Client: My target is a predicted zinc peptidase from Eubacteriales, possibly just one domain of it: MIDSVGIYRKAEELIDRCDTRDAAQIAREIGIKVLYHDFDTLLGLYTYRWRNRIIILNDGLSYHTEQLVTAHEIGHDRLHRALAQNNEFKEFGLLNIKDITEYEANAFAAHLLLSNDEVLNLIRQVNDLSKAAQLLCVNPNLLLIKVREMNKLGYEIPLSVEYDRDFFNNMPEFI

My starting nanobody is: DVQLVESGGGLVQPGGSLRLSCAASESITSKYTMAWYRQGPGEQRELVAVINAAGGTNYADSVKGRFTISRDNAKNMVYLLMSNLRPEDTAVYYCNRIFGGPWGQGTQVTVSS

Co-folded model of the target and the binder:
Amino acid sequence: MIDSVGIYRKAEELIDRCDTRDAAQIAREIGIKVLYHDFDTLLGLYTYRWRNRIIILNDGLSYHTEQLVTAHEIGHDRLHRALAQNNEFKEFGLLNIKDITEYEANAFAAHLLLSNDEVLNLIRQVNDLSKAAQLLCVNPNLLLIKVREMNKLGYEIPLSVEYDRDFFNNMPEFI
Amino acid sequence: DVQLVESGGGLVQPGGSLRLSCAASESITSKYTMAWYRQGPGEQRELVAVINAAGGTNYADSVKGRFTISRDNAKNMVYLLMSNLRPEDTAVYYCNRIFGGPWGQGTQVTVSS
Repeated sequence: MIDSVGIYRKAEELIDRCDTRDAAQIAREIGIKVLYHDFDTLLGLYTYRWRNRIIILNDGLSYHTEQLVTAHEIGHDRLHRALAQNNEFKEFGLLNIKDITEYEANAFAAHLLLSNDEVLNLIRQVNDLSKAAQLLCVNPNLLLIKVREMNKLGYEIPLSVEYDRDFFNNMPEFI
Repeated sequence: DVQLVESGGGLVQPGGSLRLSCAASESITSKYTMAWYRQGPGEQRELVAVINAAGGTNYADSVKGRFTISRDNAKNMVYLLMSNLRPEDTAVYYCNRIFGGPWGQGTQVTVSS
């Protein structure tokens, strides 16, 4: 099973250490080399090669998408570095949850980019997860992952059957 | 105990521009979703613009295409560039974390011919 508390704590450690949720700034401050390349379909990748921790991003991403992909790849750096040794985590789509390592990196990204307090307060105010995602300017699937992970930490945020059906019907059972 | 000071308001003609500033007493603009709100005479405070910690932005329909929110995290500043101003934009403008409090004094924007 996924170590939801451990993933949360690792994300919060970086936020505290760097005093920011800006993924590009965090990557720079913890010594990850961030490079850009004109990929056809690839959004980005993480690898550990030549004694370097490396993120390569598609140079055509919007700023918002770049932050999400970067946060996800930092997740691989913190959680899956051994698996990336002379290998690569490639991202062809946002918030892929087809296997446990991709879900773990997405959960890490959700915690890195979204504050528990903001999410809780916003959902209580608008009582609509889709509207909350719009107001926070975040991918709604990232917010769904965030809320599900917050509930595993002990928060009691109701998820409507509609949101669970649309997104989590396709999630692997290990989640 | 985060203090927020709004400035940059004033009297402007319709079609004019203003740039509002919000100075935060602590390092919050890179960690929290920041927002501009406004309150017209006899009206409830309404959300105008949002910028999240990752730099994503959203706007109320009434200002979309005319207003731009931005930030400078090194200076703990949030800005609202208002273009093509209309009389209905007349309000006291406040910045805060989204759904946060307490509120500052705000800065008055008056759009009048």

How does it sit?

Consultant: Every structure and outcome here is computed rather than measured, and numbering runs sequentially along each chain. In CDR1, the binder's Ser27, Ser30 and Lys31 meet the target's Asp19–Arg21 loop, while Tyr32 and Thr33 touch its helical Glu118. CDR2 lies against the target's Arg21, Gln67, Gln134, Leu136 and Cys137. In CDR3, Phe99 rests on the target's Leu122 and Gln125.

Client: Taking that as the parent sequence, how do you rate Lys31Ile/Thr33Asn?

Consultant: Most likely very harmful, with no reliable pose predicted. In the parent, Lys31 forms a salt bridge with the target's Asp19, and Thr33 hydrogen-bonds to Glu118. Isoleucine cannot pair with an acid, and asparagine repositions the polar group, so either could be responsible.

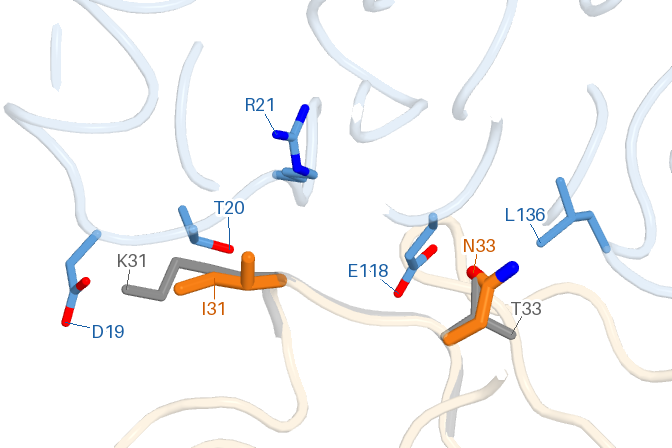
Lys31Ile/Thr33Asn overlaid on the parent's pose near Asp19 and Glu118, with old side chains gray, new ones orange and target residues blue. Only one of the repeated predictions is pictured each time, with dashes for its possible hydrogen bonds; only those that persist from model to model count as bonds in the text.

Client: True or false: Asn52Trp/Asn58Asp binds less tightly than the parent sequence.

Consultant: True, far less tightly by prediction, and without a dependable pose. These CDR2 asparagines hydrogen-bond to the target's backbone, Asn52 at Leu136 and Cys137, Asn58 at Gln134. Tryptophan may be too bulky, and aspartate's side chain cannot donate a hydrogen bond.

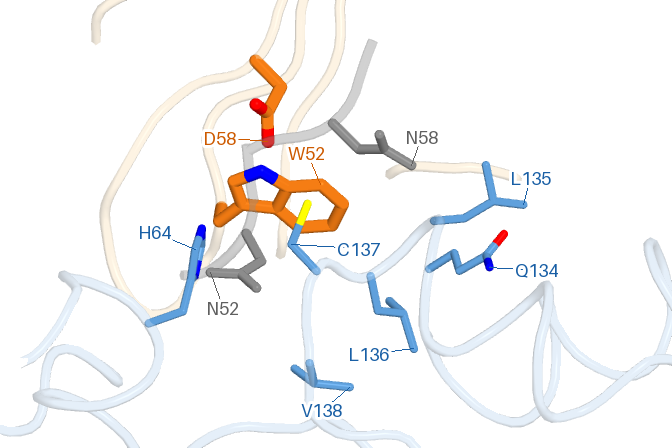
Asn52Trp/Asn58Asp beside the target's Gln134–Val138 stretch.

Client: I need a binder at least as good as the parent. Does Thr33Leu/Ala54Gly clear that bar?

Consultant: No, its predicted binding falls short. Leu33 keeps the backbone bond to the target's Glu118 and the packing on Leu136, but loses the side-chain hydrogen bond. Gly54 gives up alanine's packing on Gln67. New contacts, Asn52 against Cys137 and Phe99 against Asn121, apparently don't compensate.

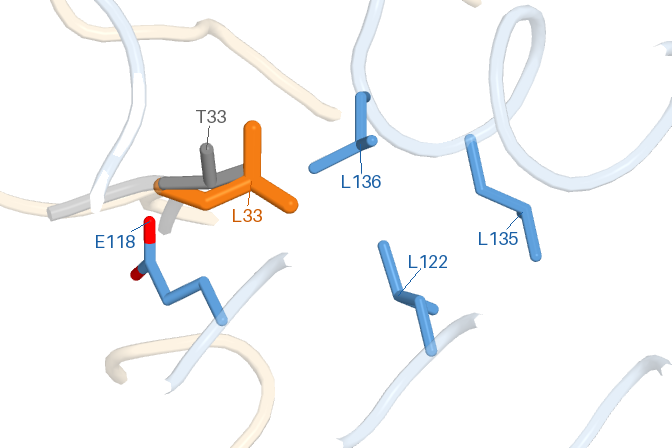
Thr33Leu near the target's Glu118 and Leu136.

Client: What is your rating of Lys31Ile/Asn52Lys?

Consultant: Very harmful, most likely; the model cannot place it with confidence. The salt bridge to the target's Asp19 is removed again, and a long, charged lysine replaces the compact amide that bonds to its backbone. Their effects can't be separated.

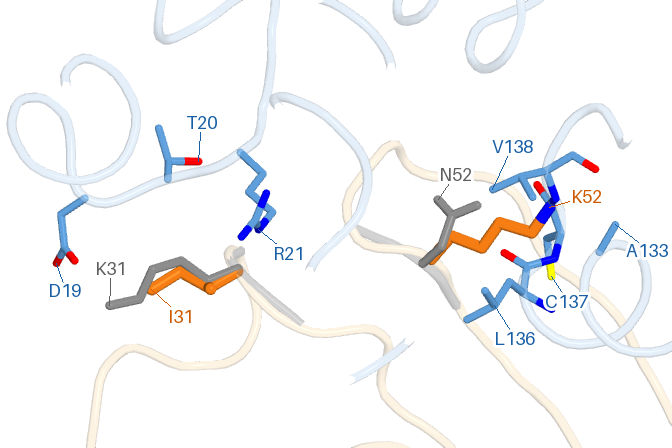
Lys31Ile/Asn52Lys overlaid on the parent's pose near Asp19, Leu136 and Cys137.

Client: True or false: Ser30Leu/Thr33Met weakens binding.

Consultant: True, a large loss is predicted, and the pose is uncertain. Ser30 normally hydrogen-bonds to the backbone of the target's Asp19 and packs on Thr20. Both mutations exchange a small hydroxyl side chain for a larger nonpolar one, plausibly sacrificing hydrogen bonds at two sites.

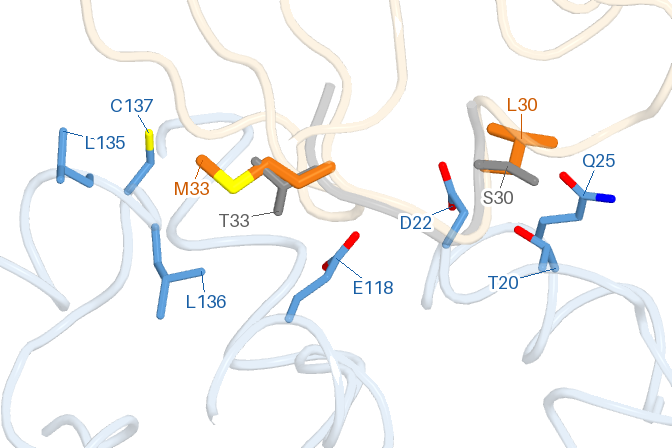
Ser30Leu/Thr33Met near the target's Thr20, Glu118 and Leu136.

Client: Does Asn52Ile/Thr57Ile at least match the parent?

Consultant: No, it is predicted to fall far short, with no trustworthy pose. Thr57 only grazes the target's Cys137, so I suspect position 52 more, where isoleucine cannot replace the amide's hydrogen bonds. That remains an inference.

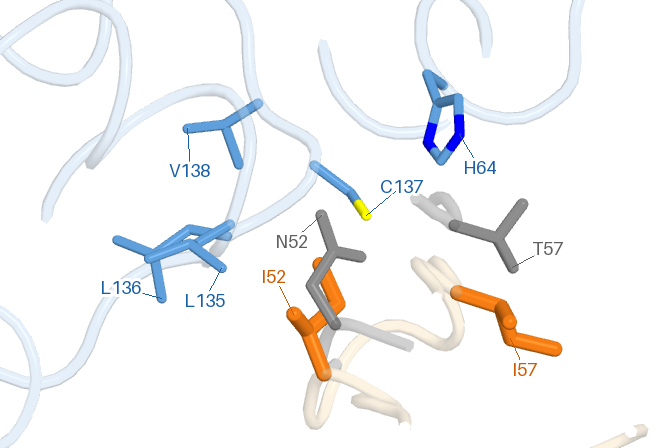
Asn52Ile/Thr57Ile around the target's Leu136 and Cys137.

Client: Rate Thr33Val/Val50Tyr for me.

Consultant: Probably very harmful, as no clear docking is predicted. Valine has threonine's shape but no hydroxyl for the target's Glu118. Val50, in CDR2, already touches Cys137, so a tyrosine ring may crowd that spot.

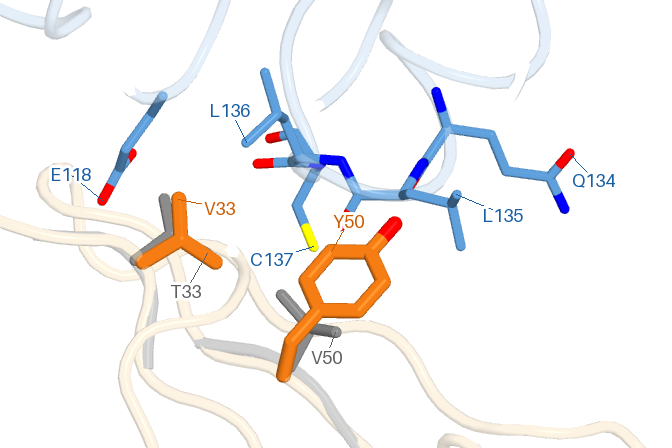
Thr33Val/Val50Tyr overlaid on the parent's pose near Glu118 and Cys137.

Client: True or false: Thr29Val/Ala53Val binds less tightly than the parent.

Consultant: False; it is predicted to bind more tightly and becomes the parent sequence. Val53 keeps alanine's packing on the target's Arg21 and also reaches Leu113, a natural partner for a nonpolar branch. Position 29, in CDR1, has no consistent contact before or after. Val53 is the likelier explanation, though the two arrive together.

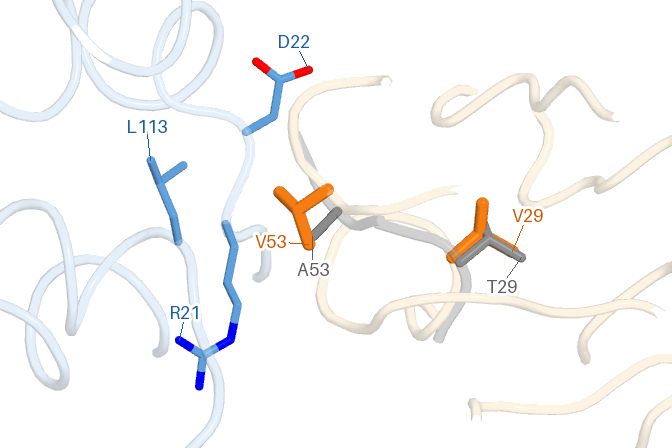
Thr29Val/Ala53Val with the target's Arg21, Asp22 and Leu113.

Client: Is Ile98Lys/Phe99Tyr at least as good as this new parent?

Consultant: No, its computed binding is far weaker. In CDR3, Ile98 packs on the target's Leu135 and Leu136, whereas Lys98 merely brushes Leu122. The ring at 99 keeps Leu122 but trades Gln125 and Leu135 for Glu118, Asn121 and Leu136. Tyr32 loses its packing on Glu118, and Thr33 on Leu136. A charge probably suits this leucine patch poorly.

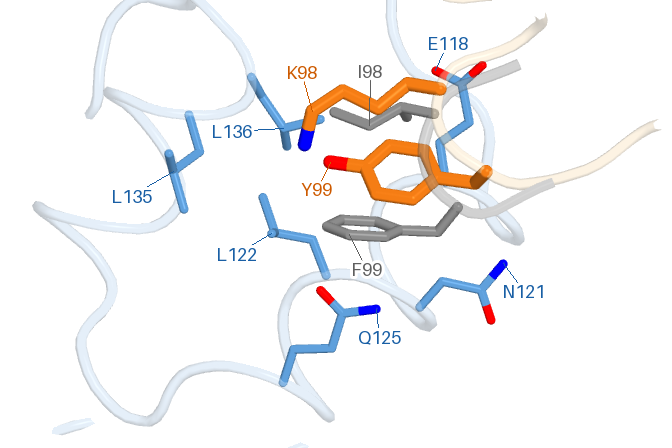
Ile98Lys/Phe99Tyr near the target's Leu122, Leu135 and Leu136.

Client: How would you rate Lys31His/Asn52Glu?

Consultant: Most likely very harmful, with the predicted pose unresolved. Histidine is shorter than lysine and mostly neutral, a poor substitute opposite the target's Asp19. Glutamate lacks asparagine's hydrogen-bond donor for the backbone at Leu136 and Cys137. Either could explain it.

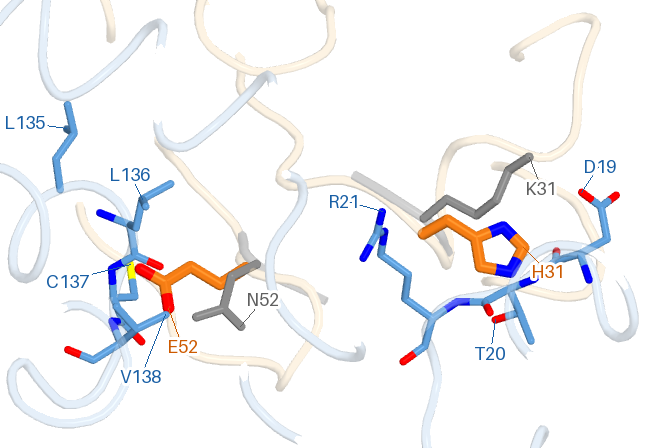
Lys31His/Asn52Glu overlaid on the parent's pose near Asp19, Leu136 and Cys137.

Client: True or false: Thr33Ser/Phe99Tyr loosens the binder's grip.

Consultant: False; tighter binding is predicted, and this variant is now the parent sequence. Ser33 preserves both hydrogen bonds to the target's Glu118 but stops packing on Leu136. Tyr99 keeps Leu122 and Gln125 while losing Leu135, and Tyr32 leaves Glu118. These contacts don't explain the gain. Still, tyrosine is evidently acceptable, which points toward Lys98 as the earlier problem.

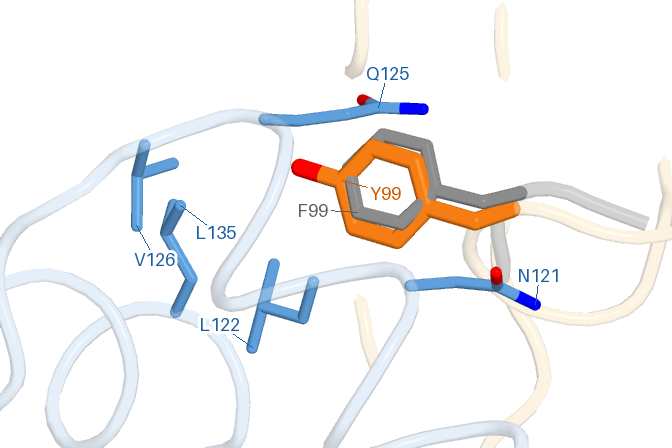
Phe99Tyr near the target's Leu122, Gln125 and Leu135.

Client: Does Ser27Thr/Tyr99Glu meet the standard of that parent?

Consultant: Yes, it roughly matches it in prediction, so the parent stays. Thr27 keeps serine's hydrogen bond to the target's Asp19 and adds packing there. Glu99 trades Leu122 and Gln125 for Asn121 and Glu118, bringing two negative charges close. The mutations may offset each other, or both may matter little.

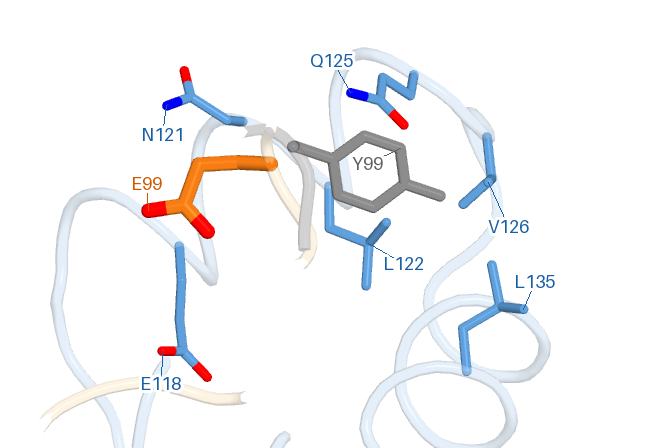
Tyr99Glu near the target's Glu118, Asn121 and Leu122.

Client: How does Ser33Thr/Gly56Ala rate?

Consultant: Beneficial, most likely, and it takes over as the parent sequence. The restored Thr33 keeps both bonds to the target's Glu118 and regains Leu136. In CDR2, Ala56 packs on His64, which glycine hardly reached. Tyr99 gains packing on Glu118 and a backbone hydrogen bond to Gln125, while Asn58 loses its bond to Gln134, and Ile98 its packing on Glu118 and Leu136. The two added methyl groups plausibly fill small gaps, but neither can be credited alone.

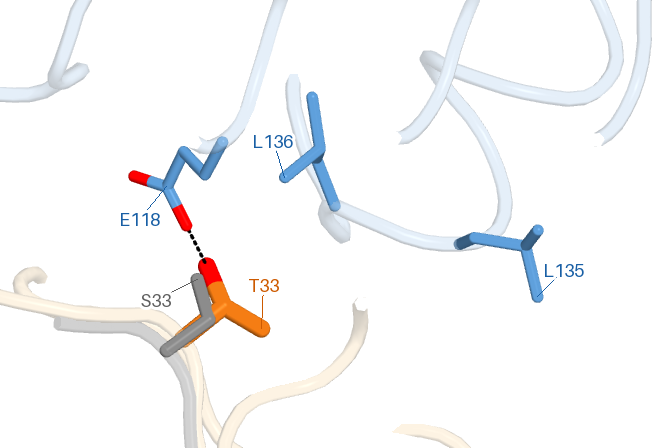
Ser33Thr beside the target's Glu118, Leu135 and Leu136.

Client: True or false: Ser27Glu/Asn58Tyr binds less tightly than the current parent.

Consultant: False; predicted binding is roughly equal, and the parent is unchanged. Glu27 replaces the hydrogen bond to the target's Asp19 with packing against that like-charged residue. Tyr58 packs on Gln134, which Asn58 now only skims, perhaps balancing any repulsion.

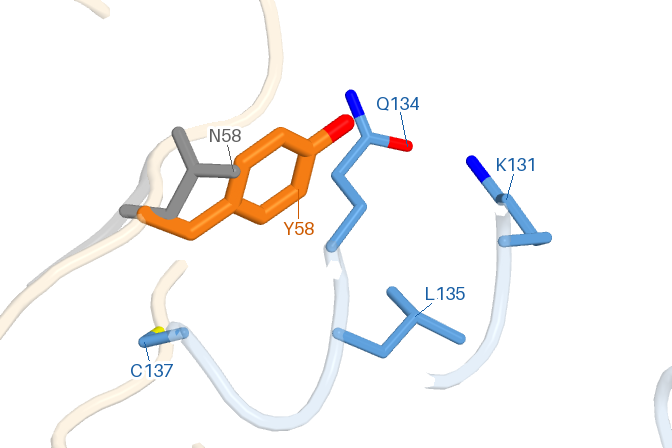
Asn58Tyr near the target's Gln134 and Cys137.

Client: Does Ser27Glu/Thr57Asp clear the bar?

Consultant: Yes, it is expected to bind about as well, without replacing the parent. Glu27 again sits beside the target's Asp19, and position 57 stays on the fringe of Cys137. With no new contact at 57 to compensate, the like-charge pairing seems to cost little.

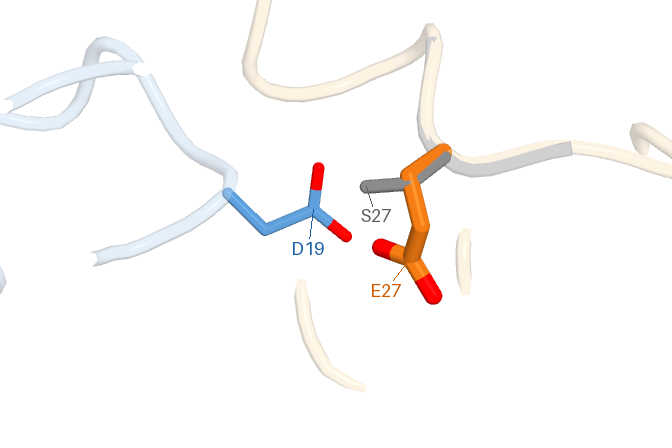
Ser27Glu beside the target's Asp19.

Client: And your rating for Ser27Arg/Ile98Val?

Consultant: Neutral, most likely, so the parent stands. Arg27 forms a salt bridge with the target's Asp19, Val98 packs on Leu135 instead of Leu122, and Tyr32 regains Glu118. Valine keeps position 98 nonpolar. Since neither charge at 27 brings a clear change, that position is probably permissive.

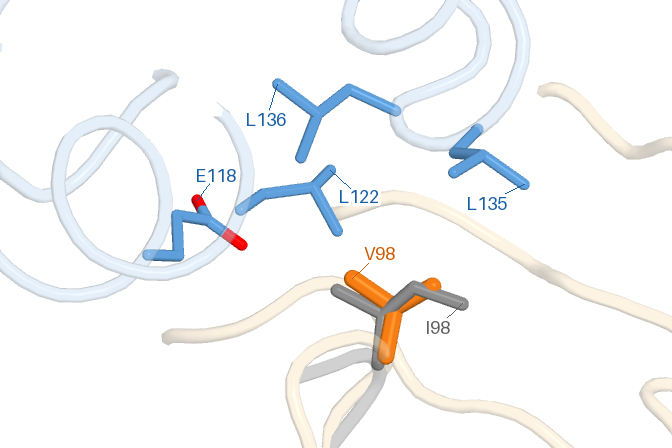
Ile98Val near the target's Leu122 and Leu135.

Client: Which design comes out best?

Consultant: The one carrying Thr29Val/Ala53Val/Gly56Ala/Phe99Tyr, predicted to bind far better than the start, with a confidently modelled interface: DVQLVESGGGLVQPGGSLRLSCAASESIVSKYTMAWYRQGPGEQRELVAVINVAGATNYADSVKGRFTISRDNAKNMVYLLMSNLRPEDTAVYYCNRIYGGPWGQGTQVTVSS

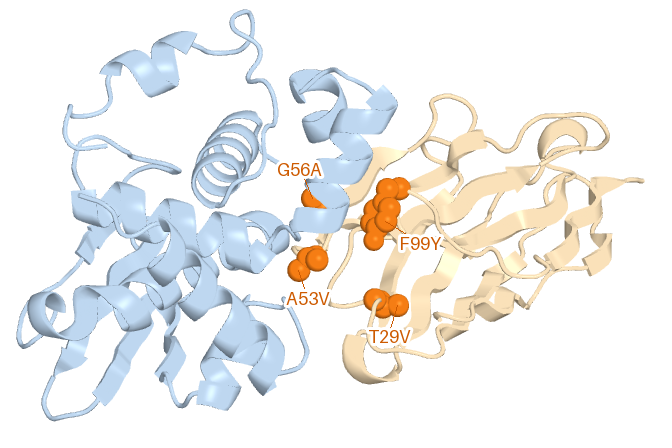
The final complex, target pale blue and binder pale orange, with side chains that differ from the start as orange spheres.

Client: So what does this target want from a binder?

Consultant: The predictions favor keeping three polar anchors on the binder: Lys31 opposite the target's Asp19, a small hydroxyl residue at 33 for Glu118, and Asn52 against the backbone of Leu136 and Cys137. Ser30 supports them along the target's Asp19–Arg21 loop.

Around those, they favor modest nonpolar side chains: Val50 on Cys137, Val53 on Arg21 and Leu113, Ala54 on Gln67, Ala56 on His64, and isoleucine or valine at 98 on the leucine patch. Tyr99 fits along the target's Glu118–Gln125 helix, although a ring there doesn't appear essential. Position 27 accepts varied chemistry, and 57 and 58 allow some latitude.

They disfavor replacing Lys31 or Asn52, removing the hydroxyl at 33, putting lysine at 98, and adding bulk at 30 or 50. Every variant pairs two mutations, so each of these single-position preferences is an inference.